# Nanobody variants against a DUF4176 domain-containing protein

## The starting design

The starting design was a nanobody (VHH) modelled against a DUF4176 domain-containing protein from Bacillales. All structures and binding outcomes described here were computed, and none was measured.

Target sequence: MNEQFQSRSIDKGNDLLPIGTVLKIDGVEPFIMIYGRKQNQVDGDGKMWDYVGCPYPQGHLSTNTNLFFQHEDIAEVVFKGFETEGELAFRKELDRLLATKDV

Starting binder sequence: EVQLVESGGGLVQPGGSLRLSCAASGFTISDSMIGWFRQAPGQEREFVAWIVVEVDMKYYSDSAKGRFTISRDNAKNTVYLQMNSLKPEDTGVYFCAKGRQAPVKGIGSISWGQGTQVTVSS

The two are predicted to dock like this:
């Protein structure tokens, strides 16, 4: 394959990924795009999920198109979402609020 | 009333194939999330696969990947599980379920079928 078109491996790291990140979850068809973070499922067991995603490119169409997953479930990051100072600041605020709520 | 009726189970030799059907009534599968689970004797019910029919989004367990395929026929309001390269460890009762919001490691079930027996032995 031409090096120009070879994808780079994007390390998912340990921090929450930004909104708009497109990723692959092993065993899931298709690619998934993150559109929410630190969410509960409606009528779930109260578990907090790191992410809620939707199929890419179909997007969010209904509550059934939501896919809830944890950071550890991510097999590959295909496209990392846009990161601004605002995004980084909000990510820290999410961590702060959830640490307080857990206590 | 939501009802799910599984069929297509049976006795098969190792390496064989079966196609399970989940016929739905009381709701339209095109607006739904449908999953398959299985239970071996003395074991807990184990997630196999699910489909969000609206967008053809599918998730498979590690044991199902590469061997099983979930699909649907909207006109018949039916979801299928095609099981290939069957092994003795695939033996169990297979249930379909209607769920809501799909966690990546399972389906949030709200309705179950009665189950269909699959036995894989020589």
């Amino acid at each position: 394959m031409n090096e120009q078109f070879q994808s780079r491996s994007i390390d998912k790291g340990n921090d929450l990924l930004p909104i708009g990140t497109v990723l692959k979850i092993d065993g899931v068809e298709p690619f998934i795009m993150i559109y929410g973070r630190k969410q509960n499922q409606v009528d779930g067991d109260g578990k907090m999920w790191d992410y809620v995603g939707c199929p890419y490119p179909q997007g969010h169409l209904s509550t059934n198109t939501n896919l809830f997953f944890q950071h550890e479930d991510i097999a590959e990051v295909v496209f990392k979402g846009f990161e601004t100072e605002g995004e980084l600041a909000f990510r820290k605020e999410l961590d702060r609020l959830l640490a307080t709520k857990d206590v | 009333e939501v009802q799910l009726v599984e069929s297509g189970g049976g006795l098969v030799q190792p390496g064989g194939s079966l196609r399970l059907s989940c016929a739905a009534s009381g709701f339209t599968i095109s607006d739904s999330m449908i999953g398959w689970f299985r239970q071996a004797p003395g074991q807990e019910r184990e997630f196999v696969a699910w489909i969000v029919v609206e967008v053809d989004m599918k998730y498979y367990s590690d044991s199902a990947k590469g061997r099983f395929t979930i699909s649907r026929d909207n006109a018949k309001n039916t979801v299928y599980l095609q099981m290939n390269s069957l092994k003795p460890e695939d033996t169990g009762v297979y249930f379909c379920a209607k769920g809501r919001q799909a966690p990546v490691k399972g389906i949030g079930s709200i309705s179950w079928g009665q189950g269909t027996q699959v036995t894989v032995s020589s």

Numbering runs sequentially along each chain, not by an antibody scheme. Residues belong to the binder unless marked as the target's.

In CDR2, V52 lay against target N64, while V55 and M57 met a patch around target P55 and T65. K58 and framework Y60 formed backbone hydrogen bonds with target E29 and G27. In CDR3, A102 and V104 paired with the backbone of target F68, and R100 and K105 made salt bridges to target D43 and D73.

Each trial modified the baseline, the best design up to that point.

## Trial 1: A to Q at position 102

A102 in CDR3 shared a backbone hydrogen bond with target F68. With glutamine, the modelled interface was essentially unchanged, and the baseline stayed. Q102 only grazed target Q41, N66, L67 and F68, suggesting that the longer polar side chain found no firm partner.

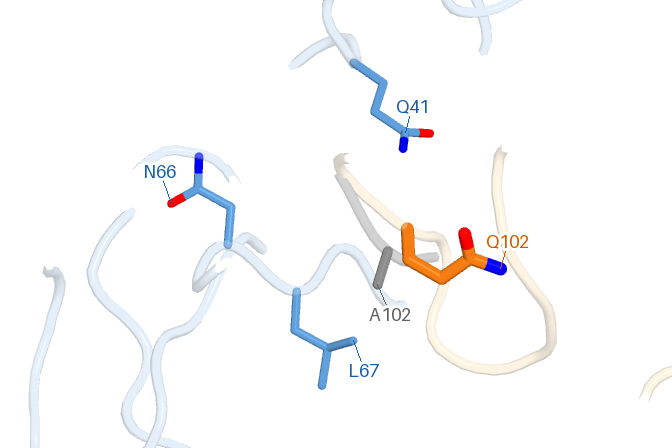
A to Q at position 102, with the old side chain gray, the new one orange, and target Q41, N66 and L67 blue. These views use one predicted model apiece and draw its polar contacts as dashes; some don't hold up in repeat predictions, and the text doesn't count them.

## Trial 2: Q to F at position 101

Q101 in CDR3 touched target Q41 and F68, and its backbone hydrogen-bonded to the former. The modelled interface held level, so glutamine was retained. F101 made no consistent contact, P103 traded target Q41 and W49 for L67, and K105 approached the like-charged target K47. These shifts did not explain the even result.

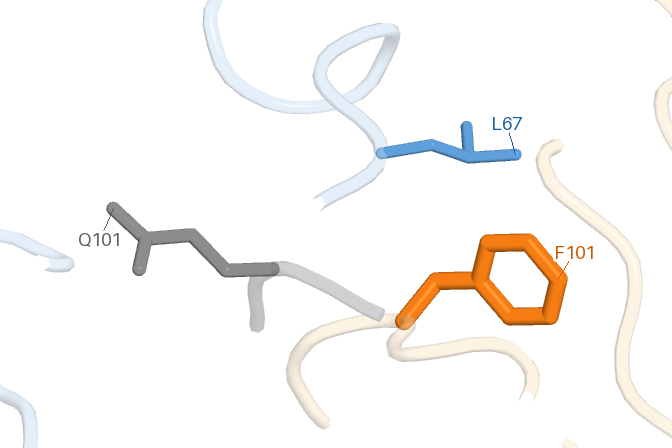
Q to F at position 101, with the old binder laid onto the new pose and target L67 drawn.

## Trial 3: V to W at position 52 and Y to L at position 59

In CDR2, V52 rested against target N64, and Y59 covered target G27 and V28. The modelled interface deteriorated sharply, and both substitutions were dropped. No reliable pose emerged. Tryptophan may have been too bulky, or leucine a poor replacement for the flat ring, but the effects could not be separated.

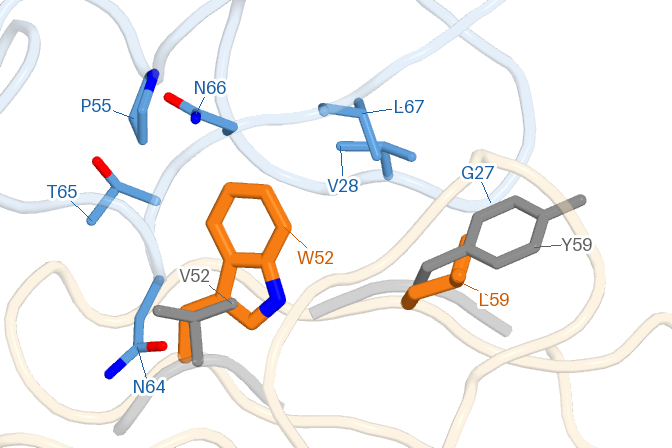
V to W at position 52 and Y to L at position 59, with target residues including G27, V28, N64 and T65.

## Trial 4: K to I at position 58

K58 in CDR2 lay against target E29 and bonded to its backbone. Isoleucine left the modelled interface much as it was and was not kept. I58 preserved both contacts, consistent with a backbone interaction that depended little on the side chain.

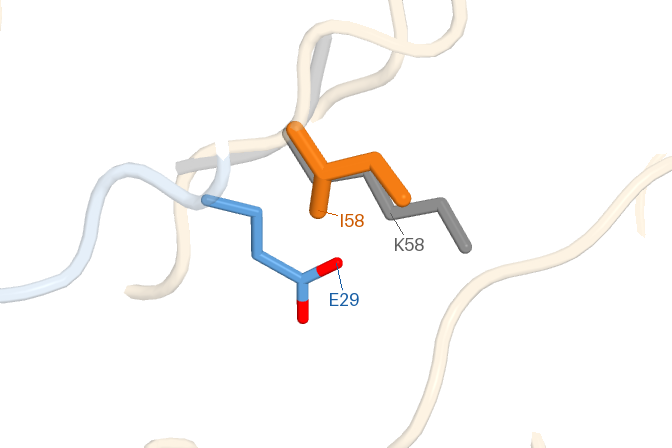
K to I at position 58, beside target E29.

## Trial 5: V to L at position 55

V55 in CDR2 nestled among target P55, Q58, L61 and T65. A large deterioration of the modelled interface followed, so valine stayed. The variant could not be placed with confidence. Leucine is also hydrophobic but reaches farther, so it may have overfilled a snug site.

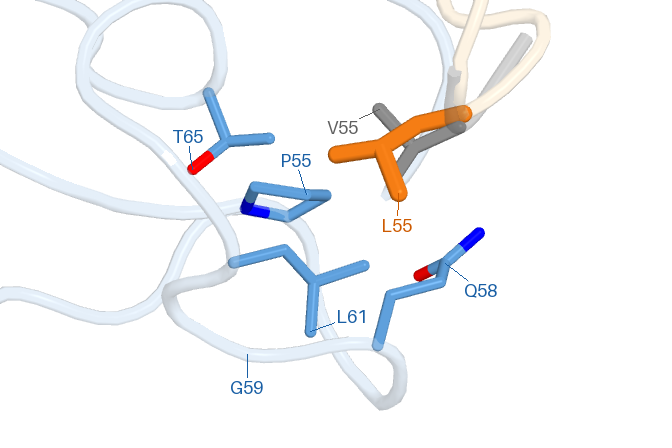
V to L at position 55, with the variant laid onto the earlier pose among target P55, Q58, G59, L61 and T65.

## Trial 6: V to I at position 52

V52, in contact with target N64, was now changed alone. The modelled interface deteriorated severely, and the baseline stood. There was no dependable pose to inspect. Isoleucine adds only one carbon, which suggested very little spare room, as the earlier tryptophan variant had also hinted.

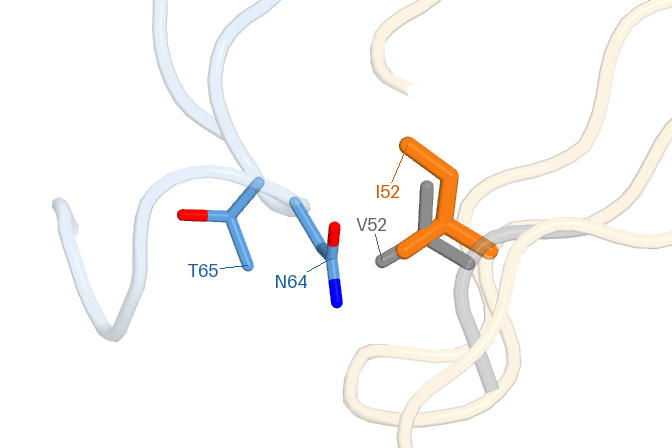
V to I at position 52, near target N64 and T65.

## Trial 7: P to S at position 103

P103 in CDR3 contacted target Q41 and W49. The modelled interface improved, and serine entered the baseline. S103 sat against target W49 and F68, and K105 also reached that tryptophan. Removing proline's backbone constraint may have let the loop settle against these aromatic residues.

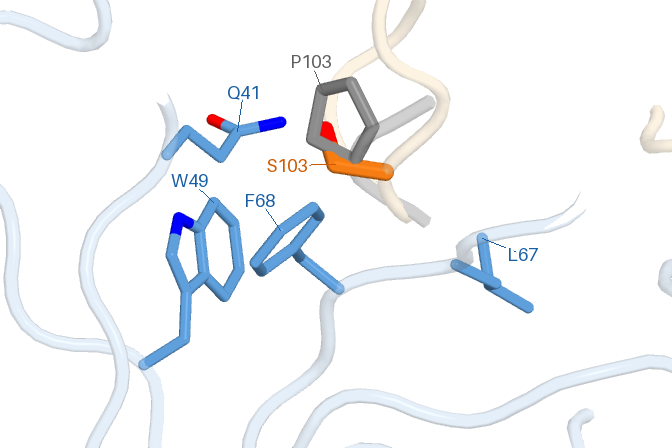
P to S at position 103, with target Q41, W49, L67 and F68.

## Trial 8: M to Y at position 33

In the baseline, M33 of CDR1 touched target N64. With tyrosine the modelled interface deteriorated, and methionine was retained. The pose was uncertain, but a rigid ring may have fitted poorly where a flexible chain could adapt.

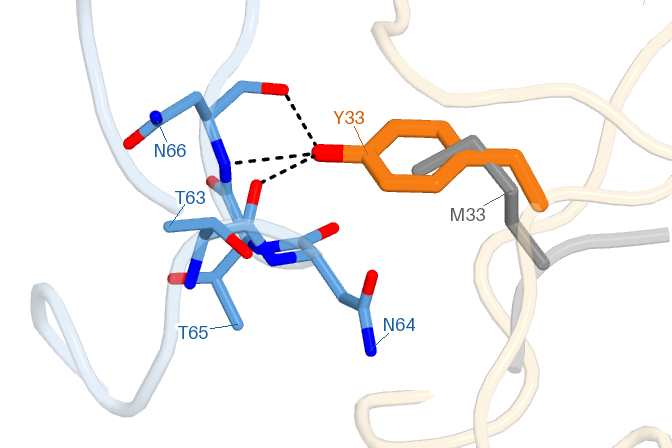
M to Y at position 33, with target T63, N64, T65 and N66.

## Trial 9: R to K at position 100

R100 in CDR3 formed a salt bridge with target D43. Lysine made no appreciable difference to the modelled interface and was not adopted. K100 kept the positive charge but only brushed that aspartate, so the close salt bridge was probably not essential.

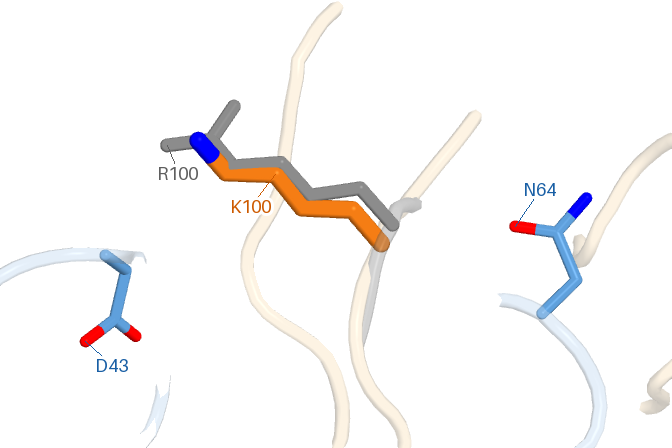
R to K at position 100, with target D43 and N64.

## Trial 10: V to M at position 55 and M to G at position 57

V55 touched target P55, Q58, L61 and T65, with a backbone hydrogen bond to target Q58. Its CDR2 neighbour M57 covered target P30, P55, T65 and L67. The modelled interface deteriorated greatly, and neither substitution was kept. No trustworthy pose was obtained. Methionine might have crowded position 55, as suspected for leucine, while glycine removed a hydrophobic side chain. Either could have been responsible.

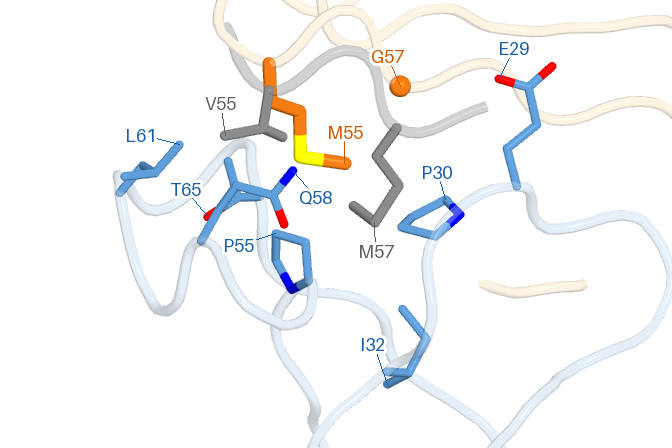
V to M at position 55 and M to G at position 57, with target residues including P30, P55, Q58, L61 and T65.

## Trial 11: M to F at position 33

M33 still lay against target N64. Phenylalanine caused the modelled interface to deteriorate and was discarded. F33 had no stable target contact. R100 and Q101 gained contacts with target D43 and F68, but V55 lost its hydrogen bond to target Q58, and Q101 and K105 lost packing against target V42 and W49. Together with the tyrosine result, this pointed to ring bulk as the likely difficulty.

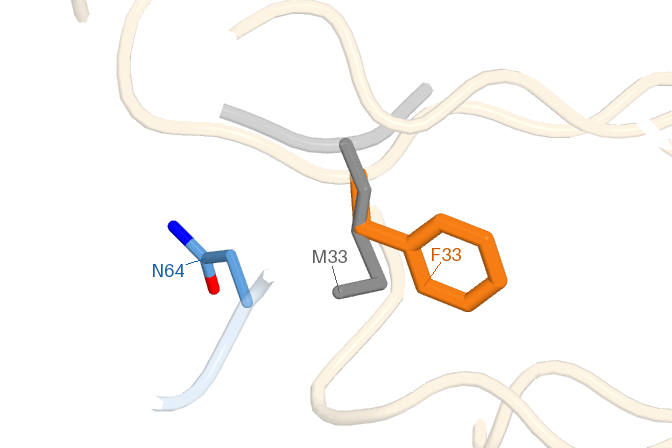
M to F at position 33, beside target N64.

## Trial 12: K to T at position 58 and G to T at position 108

K58 paired with the backbone of target E29, while G108 in CDR3 had no persistent contact. The pair improved the modelled interface, and both were carried forward. T58 kept the backbone bond, and T108 skimmed target Q41, D43 and G44. R100 gained packing against target D43, as did Q101 against target F68. Threonine favors extended backbones and may have steadied either loop, but neither substitution was tested alone.

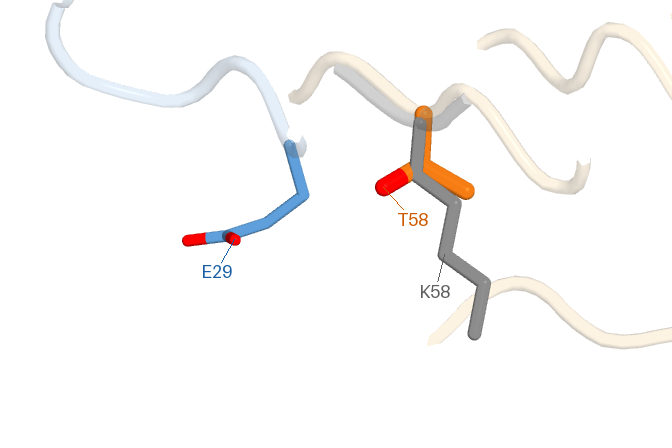
K to T at position 58, beside target E29.

## Trial 13: Q to M at position 101

Q101 now touched target Q41, V42 and F68 and hydrogen-bonded to the valine's backbone. The modelled interface stayed about the same, and glutamine remained. M101 kept contact with target Q41 and F68 without that bond, which therefore seemed dispensable.

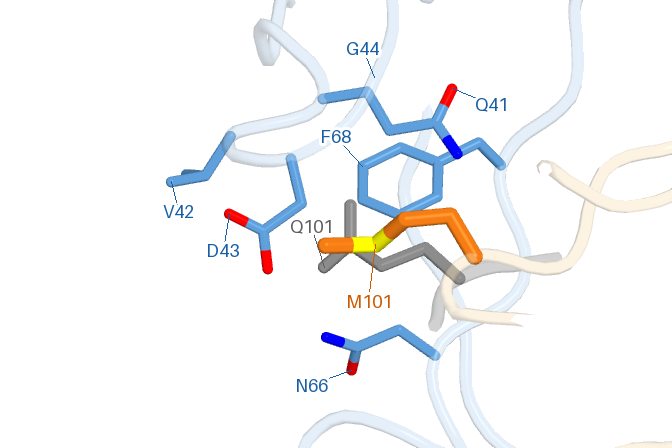
Q to M at position 101, with target residues including Q41, V42 and F68.

## Trial 14: A to V at position 102

A102 engaged the target through its backbone bond to target F68. Valine improved the modelled interface and joined the baseline. V102 kept the bond and added contact with target L67, although M57, K65 and Q101 lost contacts with target T65, G27 and F68, respectively. A compact hydrophobic side chain probably suited the neighbouring leucine better than tiny alanine or polar glutamine.

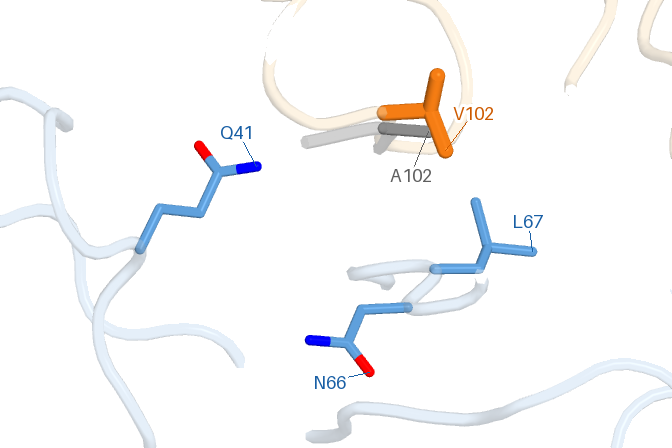
A to V at position 102, with target Q41, N66 and L67.

## Trial 15: M to I at position 33

The old methionine's partner was again target N64. The modelled interface improved, and this variant became the baseline. I33 maintained that contact, and V52 gained one with target T65. The shorter, branched side chain may have supported CDR2 without the bulk of an aromatic ring.

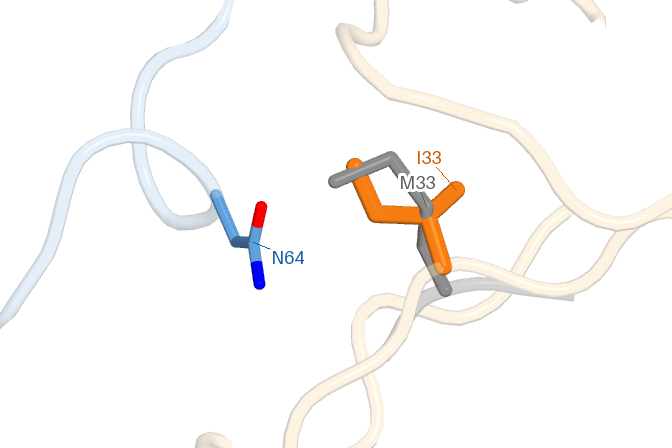
M to I at position 33, beside target N64.

## Trial 16: D to N at position 31

D31 in CDR1 hydrogen-bonded through its backbone to target N64. Little changed in the modelled interface, so aspartate stayed. N31 made the same bond, implying that the negative charge mattered little.

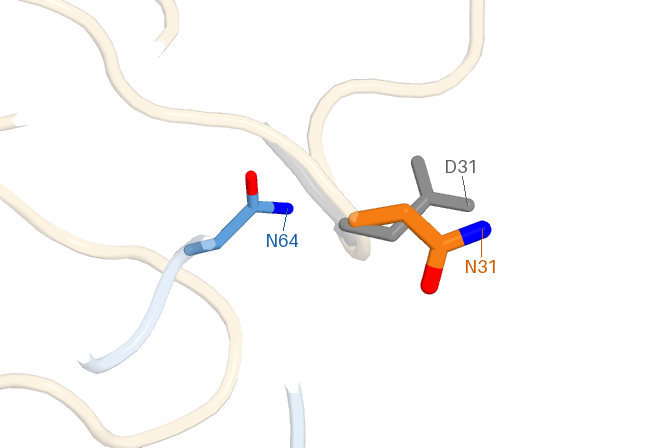
D to N at position 31, beside target N64.

## Trial 17: E to I at position 54 and Q to E at position 101

E54 in CDR2 hydrogen-bonded to target S62. Q101 touched target Q41 and F68 and bonded to the backbone of target V42. The modelled interface deteriorated, and both substitutions were rejected.

I54 lost the hydrogen bond and only grazed target T65. E101 contacted target Q41, V42 and F68 and bonded to the backbones of target V42 and D43, but brought its negative charge near that aspartate. K105 gained contact with target W49. The lost bond, charge repulsion or both may have outweighed the gains.

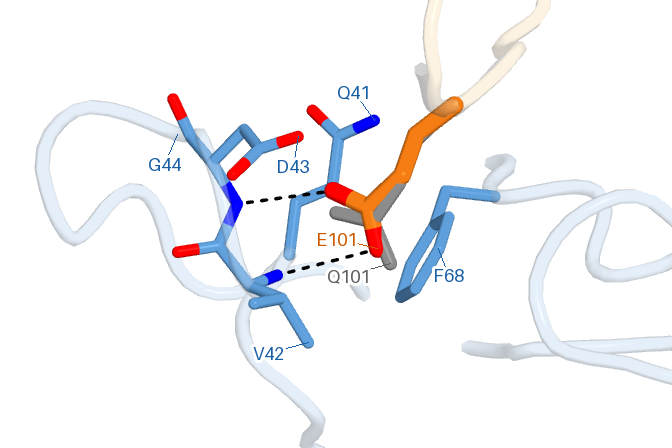
Q to E at position 101, with target Q41, V42, D43, G44 and F68.

## The best design

The best design was that of trial 15, carrying I33, T58, V102, S103 and T108. Its modelled interface was greatly improved over the start and was predicted with confidence.

Final binder sequence: EVQLVESGGGLVQPGGSLRLSCAASGFTISDSIIGWFRQAPGQEREFVAWIVVEVDMTYYSDSAKGRFTISRDNAKNTVYLQMNSLKPEDTGVYFCAKGRQVSVKGITSISWGQGTQVTVSS

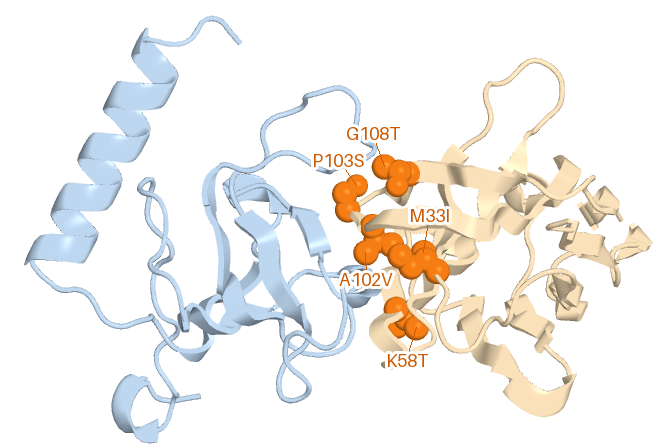
The final complex, with the target pale blue, the binder pale orange, and side chains that differ from the start as orange spheres.

## What the predictions favored

CDR2 and CDR3 carried most of the predicted interface. Positions 58 and 60 paired with the backbone of target E29 and G27, and positions 102 and 104 with that of target F68. W50, M57, Y59 and V104 supplied hydrophobic contacts, though none was varied alone.

The predictions favored compact side chains: valine at 52 and 55, isoleucine at 33 beside target N64, valine at 102 against target L67, and serine over proline at 103. Threonines at 58 and 108 helped as a pair. Positions 31, 100 and 101 tolerated the single substitutions tried.

They disfavored aromatic rings at 33 and even slightly larger side chains at 52 or 55. On the less certain evidence of paired substitutions, they also argued for keeping M57, Y59 and a hydrogen-bonding residue at 54, and for avoiding a negative charge at 101 near target D43.